# Substitutions in a minibinder against a VOC domain-containing protein

Target, a VOC domain-containing protein: MIRRLQAVALDCSDPRRLAEFYAELLGGQVVADPEDPAWVEVHGFEGTPLAFQRVRDYRPPEWPGQQTPQQVHLDFEVDDIEAAEKRVLELGATVLERADQVRPEANWRVYADPAGHPFCLCLH

Starting minibinder: GRARRAAERAAVIAAWTEALIALARQQPELSDEEKRRIIEERHPELEDLTDEEWAIVREWAEGFLERRELRLRWFKLRGEEPDGGRR

Predicted complex (target, then binder):
């Protein structure tokens, strides 16, 4: 029997940098082992811990499209999408699509994190 | 304020977790109580933990080590090089 989702791992070229992005975004803490810098985790926020694994010759996903498909797509619930967008951009994300500005019923925006993984901010 | 103090305790927990990961890798035969005492002695810059906070530290460190150790063991069994620090 499955007990819980224990962690979600994302590939990247710089685990510490990516972990710092999510720790700041989620209010969590980076946990690392200096003798194993290729694996970094973020804990201490509400939700499943995130892990970041350095991979050789990392290639960011392309979004949208399937040429270099995303590994996963994280959705973050927010109360104020404009304030949240400002924050993620300050932390190093880039805008991929503001769906709420081009689709009548959309309440989300899509961004790339510093490693290129797409994620959404979804209005609560 | 209260939010700042909560963030300070979370940072203490994370720092202890990193210390426990390092110690457990080096001396896996020690009991949890022995590891806690050694970390207190070796890391005087870290604030003391409550017992509840220590339980969190143990959980985070154990999970971290298990997740990484299992992946490294899997690569070793396959005769493959892990991507941990390789170029």
């Amino acid at each position: 029997m499955i007990r819980r989702l224990q962690a979600v791992a994302l590939d990247c070229s710089d685990p510490r940098r990516l972990a710092e992005f999510y720790a700041e975004l989620l209010g969590g803490q980076v946990v690392a082992d200096p003798e194993d810098p290729a694996w970094v985790e973020v804990h201490g926020f509400e939700g499943t811990p995130l892990a970041f694994q350095r991979v050789r010759d990392y290639r960011p996903p392309e979004w949208p499209g399937q040429q270099t498909p995303q590994q996963v797509h994280l959705d973050f619930e927010v109360d104020d999408i404009e304030a949240a967008e400002k924050r993620v951009l300050e932390l190093g994300a880039t805008v991929l699509e503001r769906a709420d500005q081009v689709r009548p019923e959309a309440n989300w925006r899509v961004y790339a994190d510093p490693a290129g993984h797409p994620f959404c901010l979804c209005l609560h | 304020g209260r939010a700042r103090r909560a963030a300070e305790r979370a940072a203490v927990i994370a720092a202890w977790t990193e210390a426990l990961i390092a110690l457990a890798r080096q001396q896996p035969e020690l009991s949890d109580e022995e590891k806690r005492r050694i970390i207190e002695e070796r890391h005087p810059e870290l604030e003391d933990l409550t017992d509840e906070e220590w339980a969190i530290v143990r959980e985070w460190a154990e999970g971290f080590l298990e997740r990484r150790e299992l992946r490294l063991r899997w690569f070793k069994l396959r005769g493959e090089e892990p991507d941990g620090g390789r170029r």

All structures and binding effects described here were computed, and none was measured.

## Step 1: E18W

E18W was predicted to bind more weakly than the starting design. Glu18, in the binder's first helix, had rested against the target's Val31 and Ala32 and hydrogen-bonded to the Ala32 backbone. The variant could not be placed reliably on the target, perhaps because a bulky indole cannot accept a hydrogen bond as a carboxylate does.

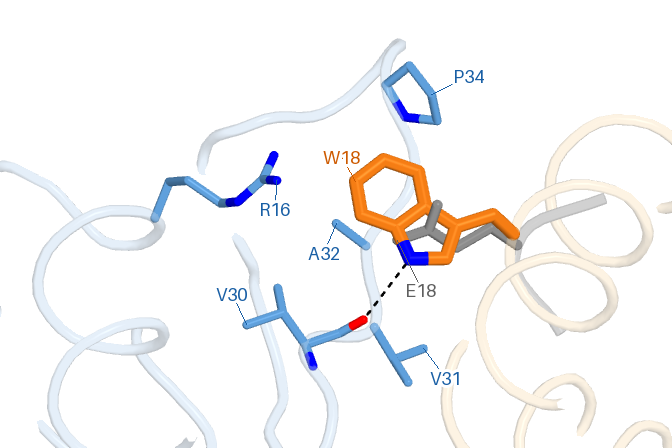
E18W near the target's Val31 and Ala32, with the old side chain in gray, the new one in orange and target residues in blue. Here and below, any dashes link polar atoms that lie close in one sampled model; the text goes by what most predictions agree on, which may be fewer bonds.

## Step 2: A14L

A14L also gave weaker predicted binding. Ala14, a turn earlier in the same helix, had packed against the target's Gln29. The leucine version had no dependable binding pose, so crowding by the larger side chain was only a plausible explanation.

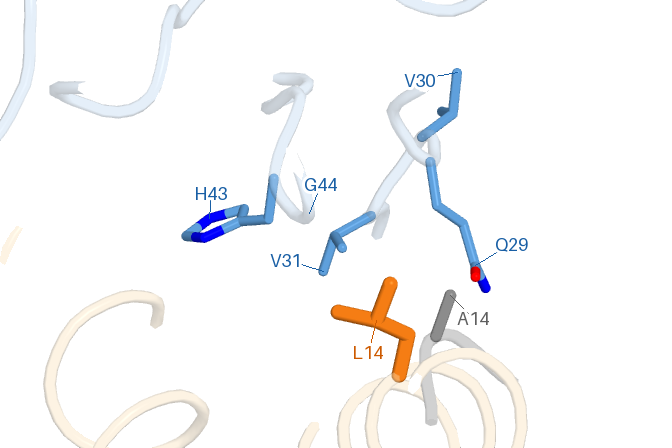
A14L beside target residues Gln29, Val30 and Val31.

## Step 3: F64M

F64M left predicted binding about the same and was not kept. Phe64, in the binder's third helix, had covered the target's Val31, Ala32, Asp33, Trp39 and Glu41, of which methionine reached only Val31 and Glu41. The binder's Glu18 also lost contact with target Val31, and its Arg68 with target Trp39, while its Arg71 gained a salt bridge to target Asp36. A flexible hydrophobic side chain apparently sufficed here.

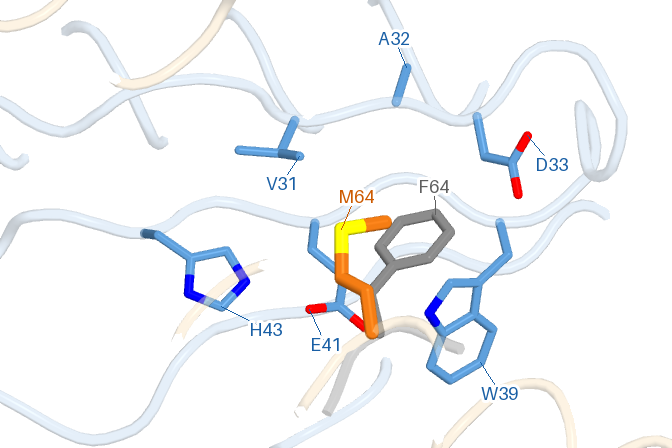
F64M among the target's Val31, Trp39 and Glu41.

## Step 4: A14G

With A14G, the binder was predicted to bind more weakly, and its position on the target became uncertain. Glycine removed the methyl group that had touched the target's Gln29, and it also tends to destabilize helices. Together with the leucine result, this suggested a need for a small, helix-friendly side chain.

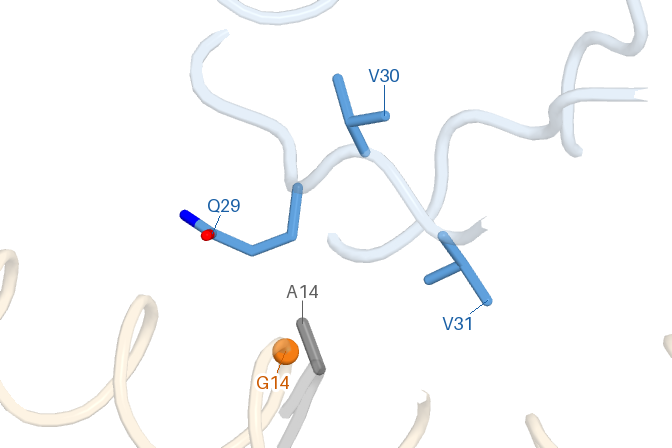
A14G next to the target's Gln29 and Val31.

## Step 5: E18Y

E18Y was predicted to weaken binding. As with tryptophan, no trustworthy complex emerged. Tyrosine's hydroxyl can form hydrogen bonds, but its rigid ring probably could not reproduce glutamate's approach to the backbone of the target's Ala32.

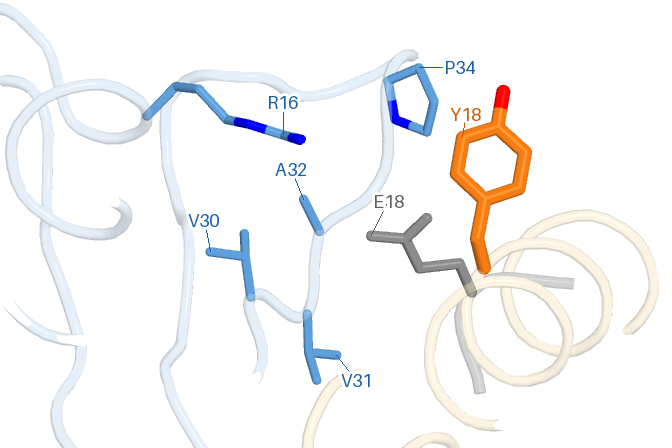
E18Y near target residues Val31, Ala32 and Pro34.

## Step 6: G85L

G85L made no appreciable difference to predicted binding and was set aside. Neither glycine nor leucine held a steady target contact from this spot in the binder's C-terminal tail. The binder's Arg68 lost its packing against the target's Trp39, with no evident cost.

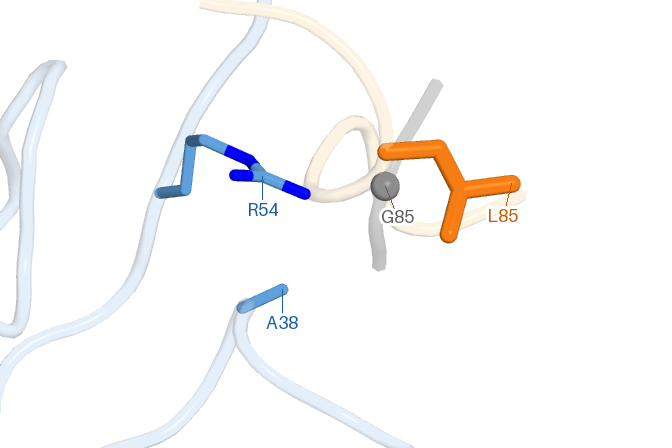
G85L shown with the target's Ala38 and Arg54.

## Step 7: R67H

The R67H variant was predicted to bind more weakly. Arg67, in the third helix, had packed against the target's Gln6 and Ala7, hydrogen-bonded to Gln6 and formed a salt bridge with Glu41. Histidine is shorter and mostly uncharged, so it probably could not maintain that network, though the modelled complex was too uncertain to confirm this.

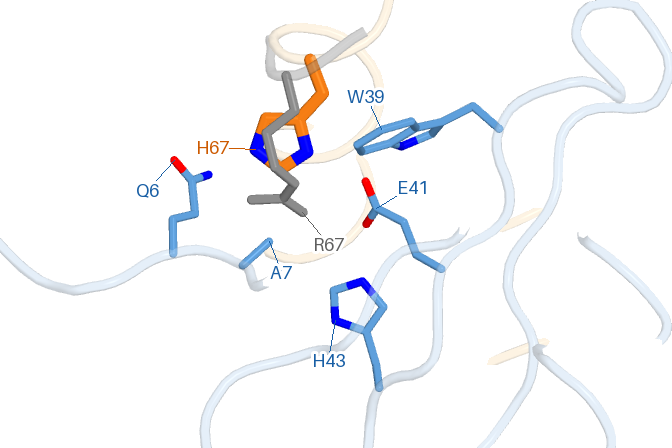
R67H with target residues Gln6, Ala7 and Glu41.

## Step 8: A10E

Predicted binding was essentially unchanged by A10E, so it was not adopted. Glutamate leaned on the target's Gln29 just as alanine had. This first-helix position seemed to have room for a longer, charged side chain but nothing extra to offer it.

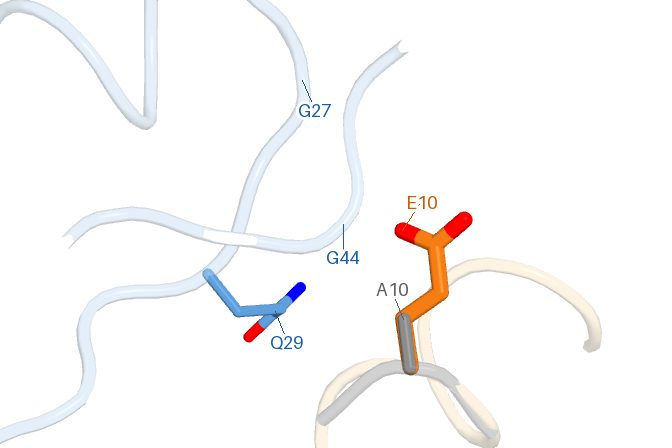
A10E beside the target's Gly27, Gln29 and Gly44.

## Step 9: F64H

F64H led to weaker predicted binding, with no well-defined placement on the target. Histidine kept an aromatic ring where phenylalanine had lain across the target's Val31 and Trp39, but a smaller and more polar one. Since methionine had been tolerated, hydrophobicity probably mattered more here than aromaticity.

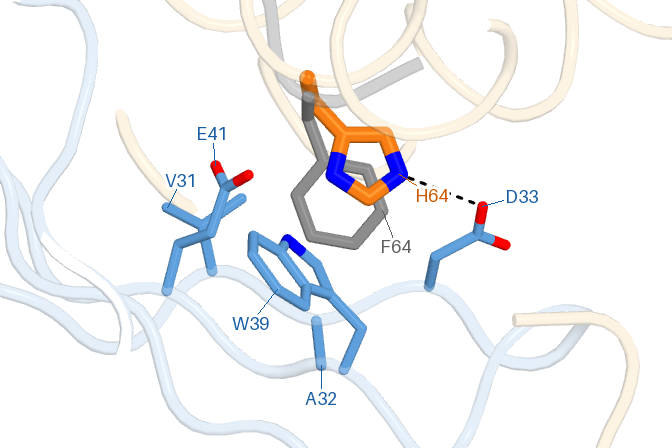
F64H near target residues Val31, Trp39 and Glu41.

## Step 10: A11K

A11K was predicted to bind about as well as the working design, which remained the starting sequence. Both alanine and lysine only grazed the target's Gln29 from the first helix, so the added charge had no obvious partner. The contact between binder Arg68 and target Trp39 again disappeared without apparent consequence.

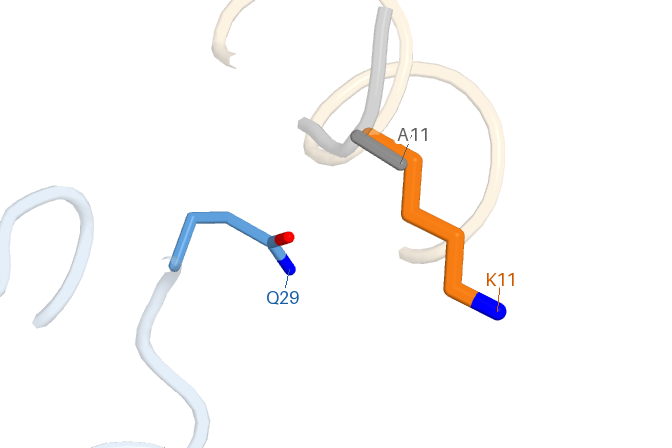
A11K and the target's Gln29.

## Step 11: R71Y

R71Y was predicted to bind more tightly and became the working design. Arg71, in the third helix, had packed only against the target's Trp39. Tyrosine kept that contact, added Ala38 and Gln53, and hydrogen-bonded to the backbone of Arg54. The binder's Arg25 also gained a salt bridge to target Asp36. Tyrosine likely suited the site because its ring supplied a broad packing surface while its hydroxyl could reach a polar backbone group.

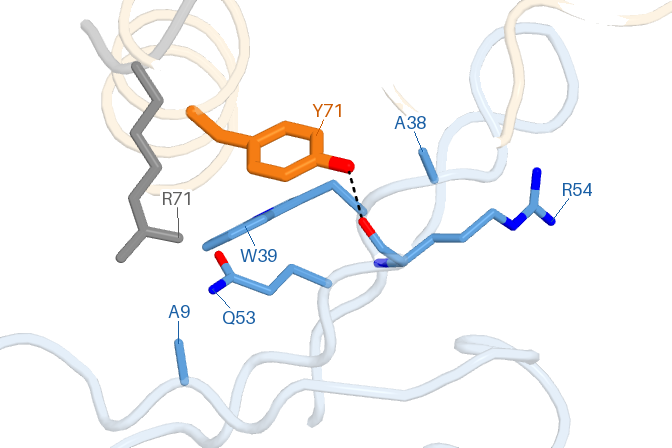
R71Y among the target's Ala38, Trp39, Gln53 and Arg54.

## Step 12: G85L

On the R71Y background, G85L was predicted to bind more weakly and was dropped. Leucine brushed the target's Asp36, where glycine had made no steady contact, and the binder's Arg25 switched its salt bridge from target Asp36 to Glu35. These small shifts did not clearly explain the decline.

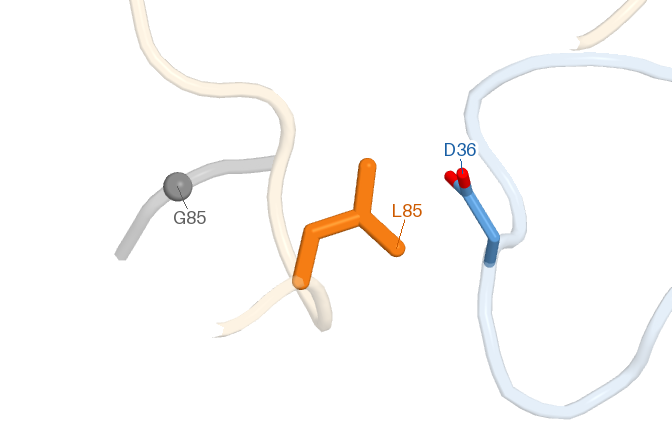
G85L near the target's Asp36, with the old binder laid onto the new pose.

## Step 13: R67K

R67K was predicted to bind far more weakly than the working design. Arginine had been engaging the target's Gln6, Ala7, Trp39 and Glu41, whereas the lysine variant yielded no credible pose. Positive charge alone was evidently insufficient. Given the histidine result too, the site probably depended on arginine's reach and its flat guanidinium group, which can hydrogen-bond to Gln6 while pairing with Glu41.

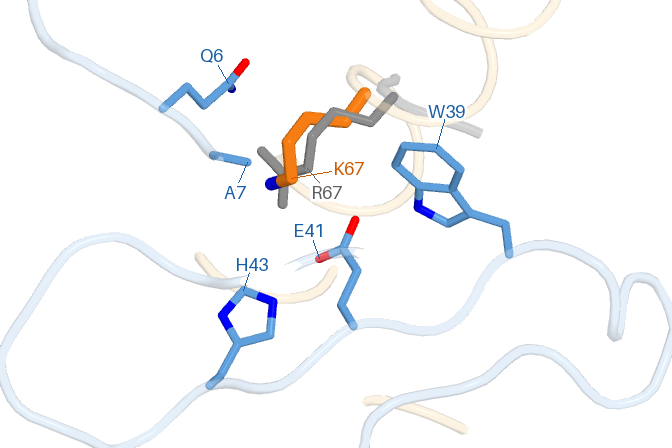
R67K with target residues Gln6, Trp39 and Glu41.

## Step 14: L72H

L72H gave far tighter predicted binding and joined R71Y in the working design. Leu72, in the third helix, had made only glancing contact with the target's Asp36, while histidine formed a hydrogen bond to it. Giving that carboxylate a polar partner in place of a greasy neighbor probably drove the gain. Meanwhile, binder Arg25 traded its salt bridge with target Asp36 for packing against Glu35, and binder Phe64 lost contact with target Asp33.

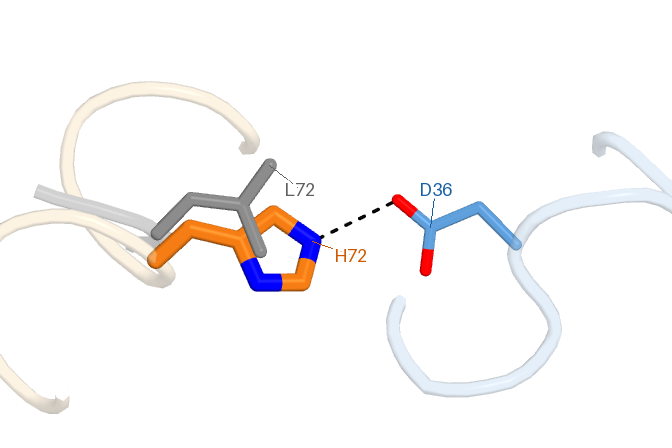
L72H beside the target's Asp36.

## Step 15: G85L

Added to R71Y + L72H, G85L left predicted binding roughly level and was not retained. Leucine again just skimmed the target's Asp36, which glycine had not steadily touched. A similar contact had accompanied the decline in step 12, so it was unlikely to explain that result on its own.

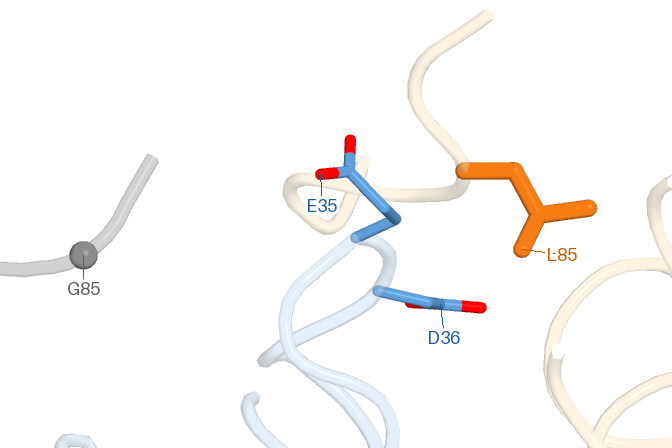
G85L near the target's Glu35 and Asp36, with the old binder laid onto the new pose.

## Step 16: W74R

The W74R variant was predicted to bind more tightly and was carried forward. Neither tryptophan nor arginine made a lasting target contact from this third-helix position, so the contacts did not account for the improvement. An effect on the helix itself, or longer-range attraction to the target's acidic residues, was possible but speculative.

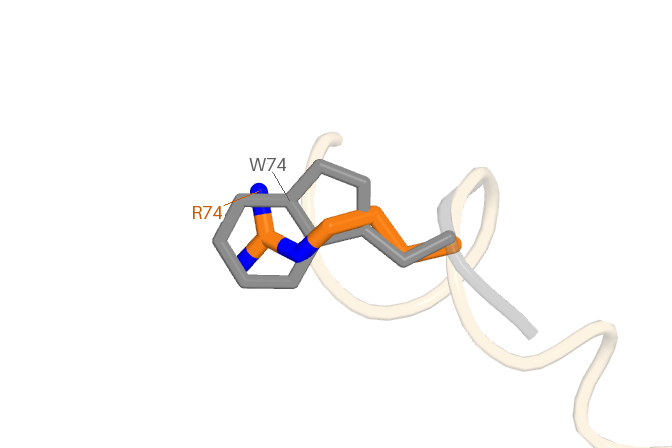
W74R, with no target residue close enough to be drawn.

## Step 17: G84E

G84E was predicted to bind much like the working design, now R71Y + L72H + W74R, and was left out. This tail position had no stable contact with the target before or after, consistent with the added negative charge having little effect.

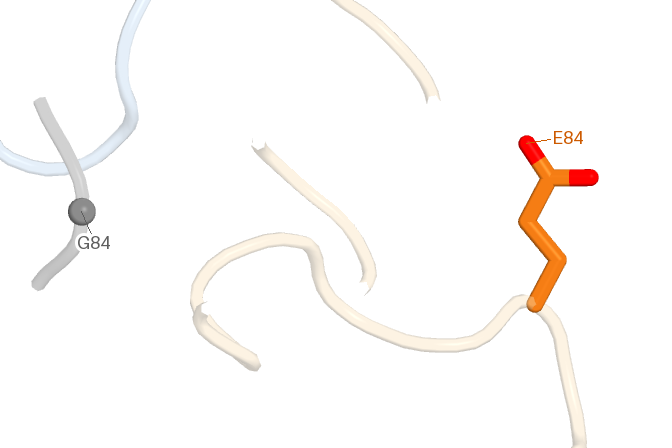
G84E, with the old binder laid onto the new pose and no target residue near enough to draw.

## Step 18: R86A

R86A had little effect on predicted binding, and the working design stood. Neither arginine nor alanine engaged the target consistently from the tail. The binder's Phe75 picked up a contact with the target's Val55, but this brought no clear benefit.

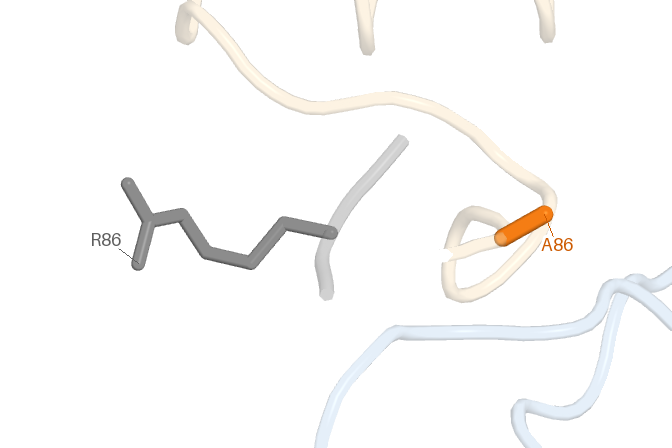
R86A, with the old binder laid onto the new pose and no target residue within drawing range.

## The resulting design and what the target favors

The best design overall was R71Y + L72H + W74R. It was predicted to bind far more tightly than the starting design, and its interface was modelled with confidence.

Final sequence: GRARRAAERAAVIAAWTEALIALARQQPELSDEEKRRIIEERHPELEDLTDEEWAIVREWAEGFLERRELYHRRFKLRGEEPDGGRR

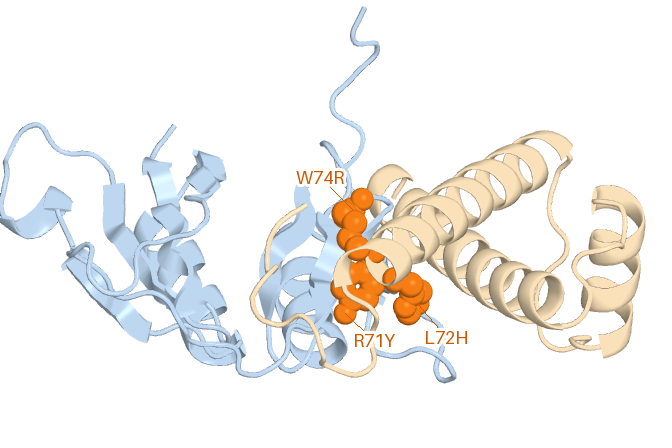
The whole final complex, with the target in pale blue, the binder in pale orange and the side chains that differ from the start as orange spheres.

The binder's first and third helices carried the modelled interface. In the first, the predictions favored a small alanine at position 14 against the target's Gln29, and glutamate at 18 to reach the target's Ala32 backbone. The binder's Thr17 touched target Val31, and its Ile21 and Arg25 met target Asp33, though these were never varied.

In the third helix, the predictions favored a hydrophobic residue at 64 over the target's Val31 and Trp39, and arginine specifically at 67 for the target's Gln6 and Glu41. They also favored tyrosine at 71, packing by target Trp39 and bonding to the Arg54 backbone, and a hydrogen-bonding histidine at 72 for target Asp36. Arginine at 74 helped for reasons that remained unclear. The binder's Trp60, against target Val31, His43 and Gly44, and its Arg68, paired with target Asp33 and Asp36, contributed contacts but went untested.

The predictions argued against leucine or glycine at binder position 14, large aromatics at 18, histidine at 64, and histidine or lysine at 67. Substitutions at 10 and 11 were neutral, and those in the tail were neutral at best. Overall, they favored preserving the packing around the target's Val31 and Trp39 while supplying well-placed hydrogen-bond partners to the polar groups beside it.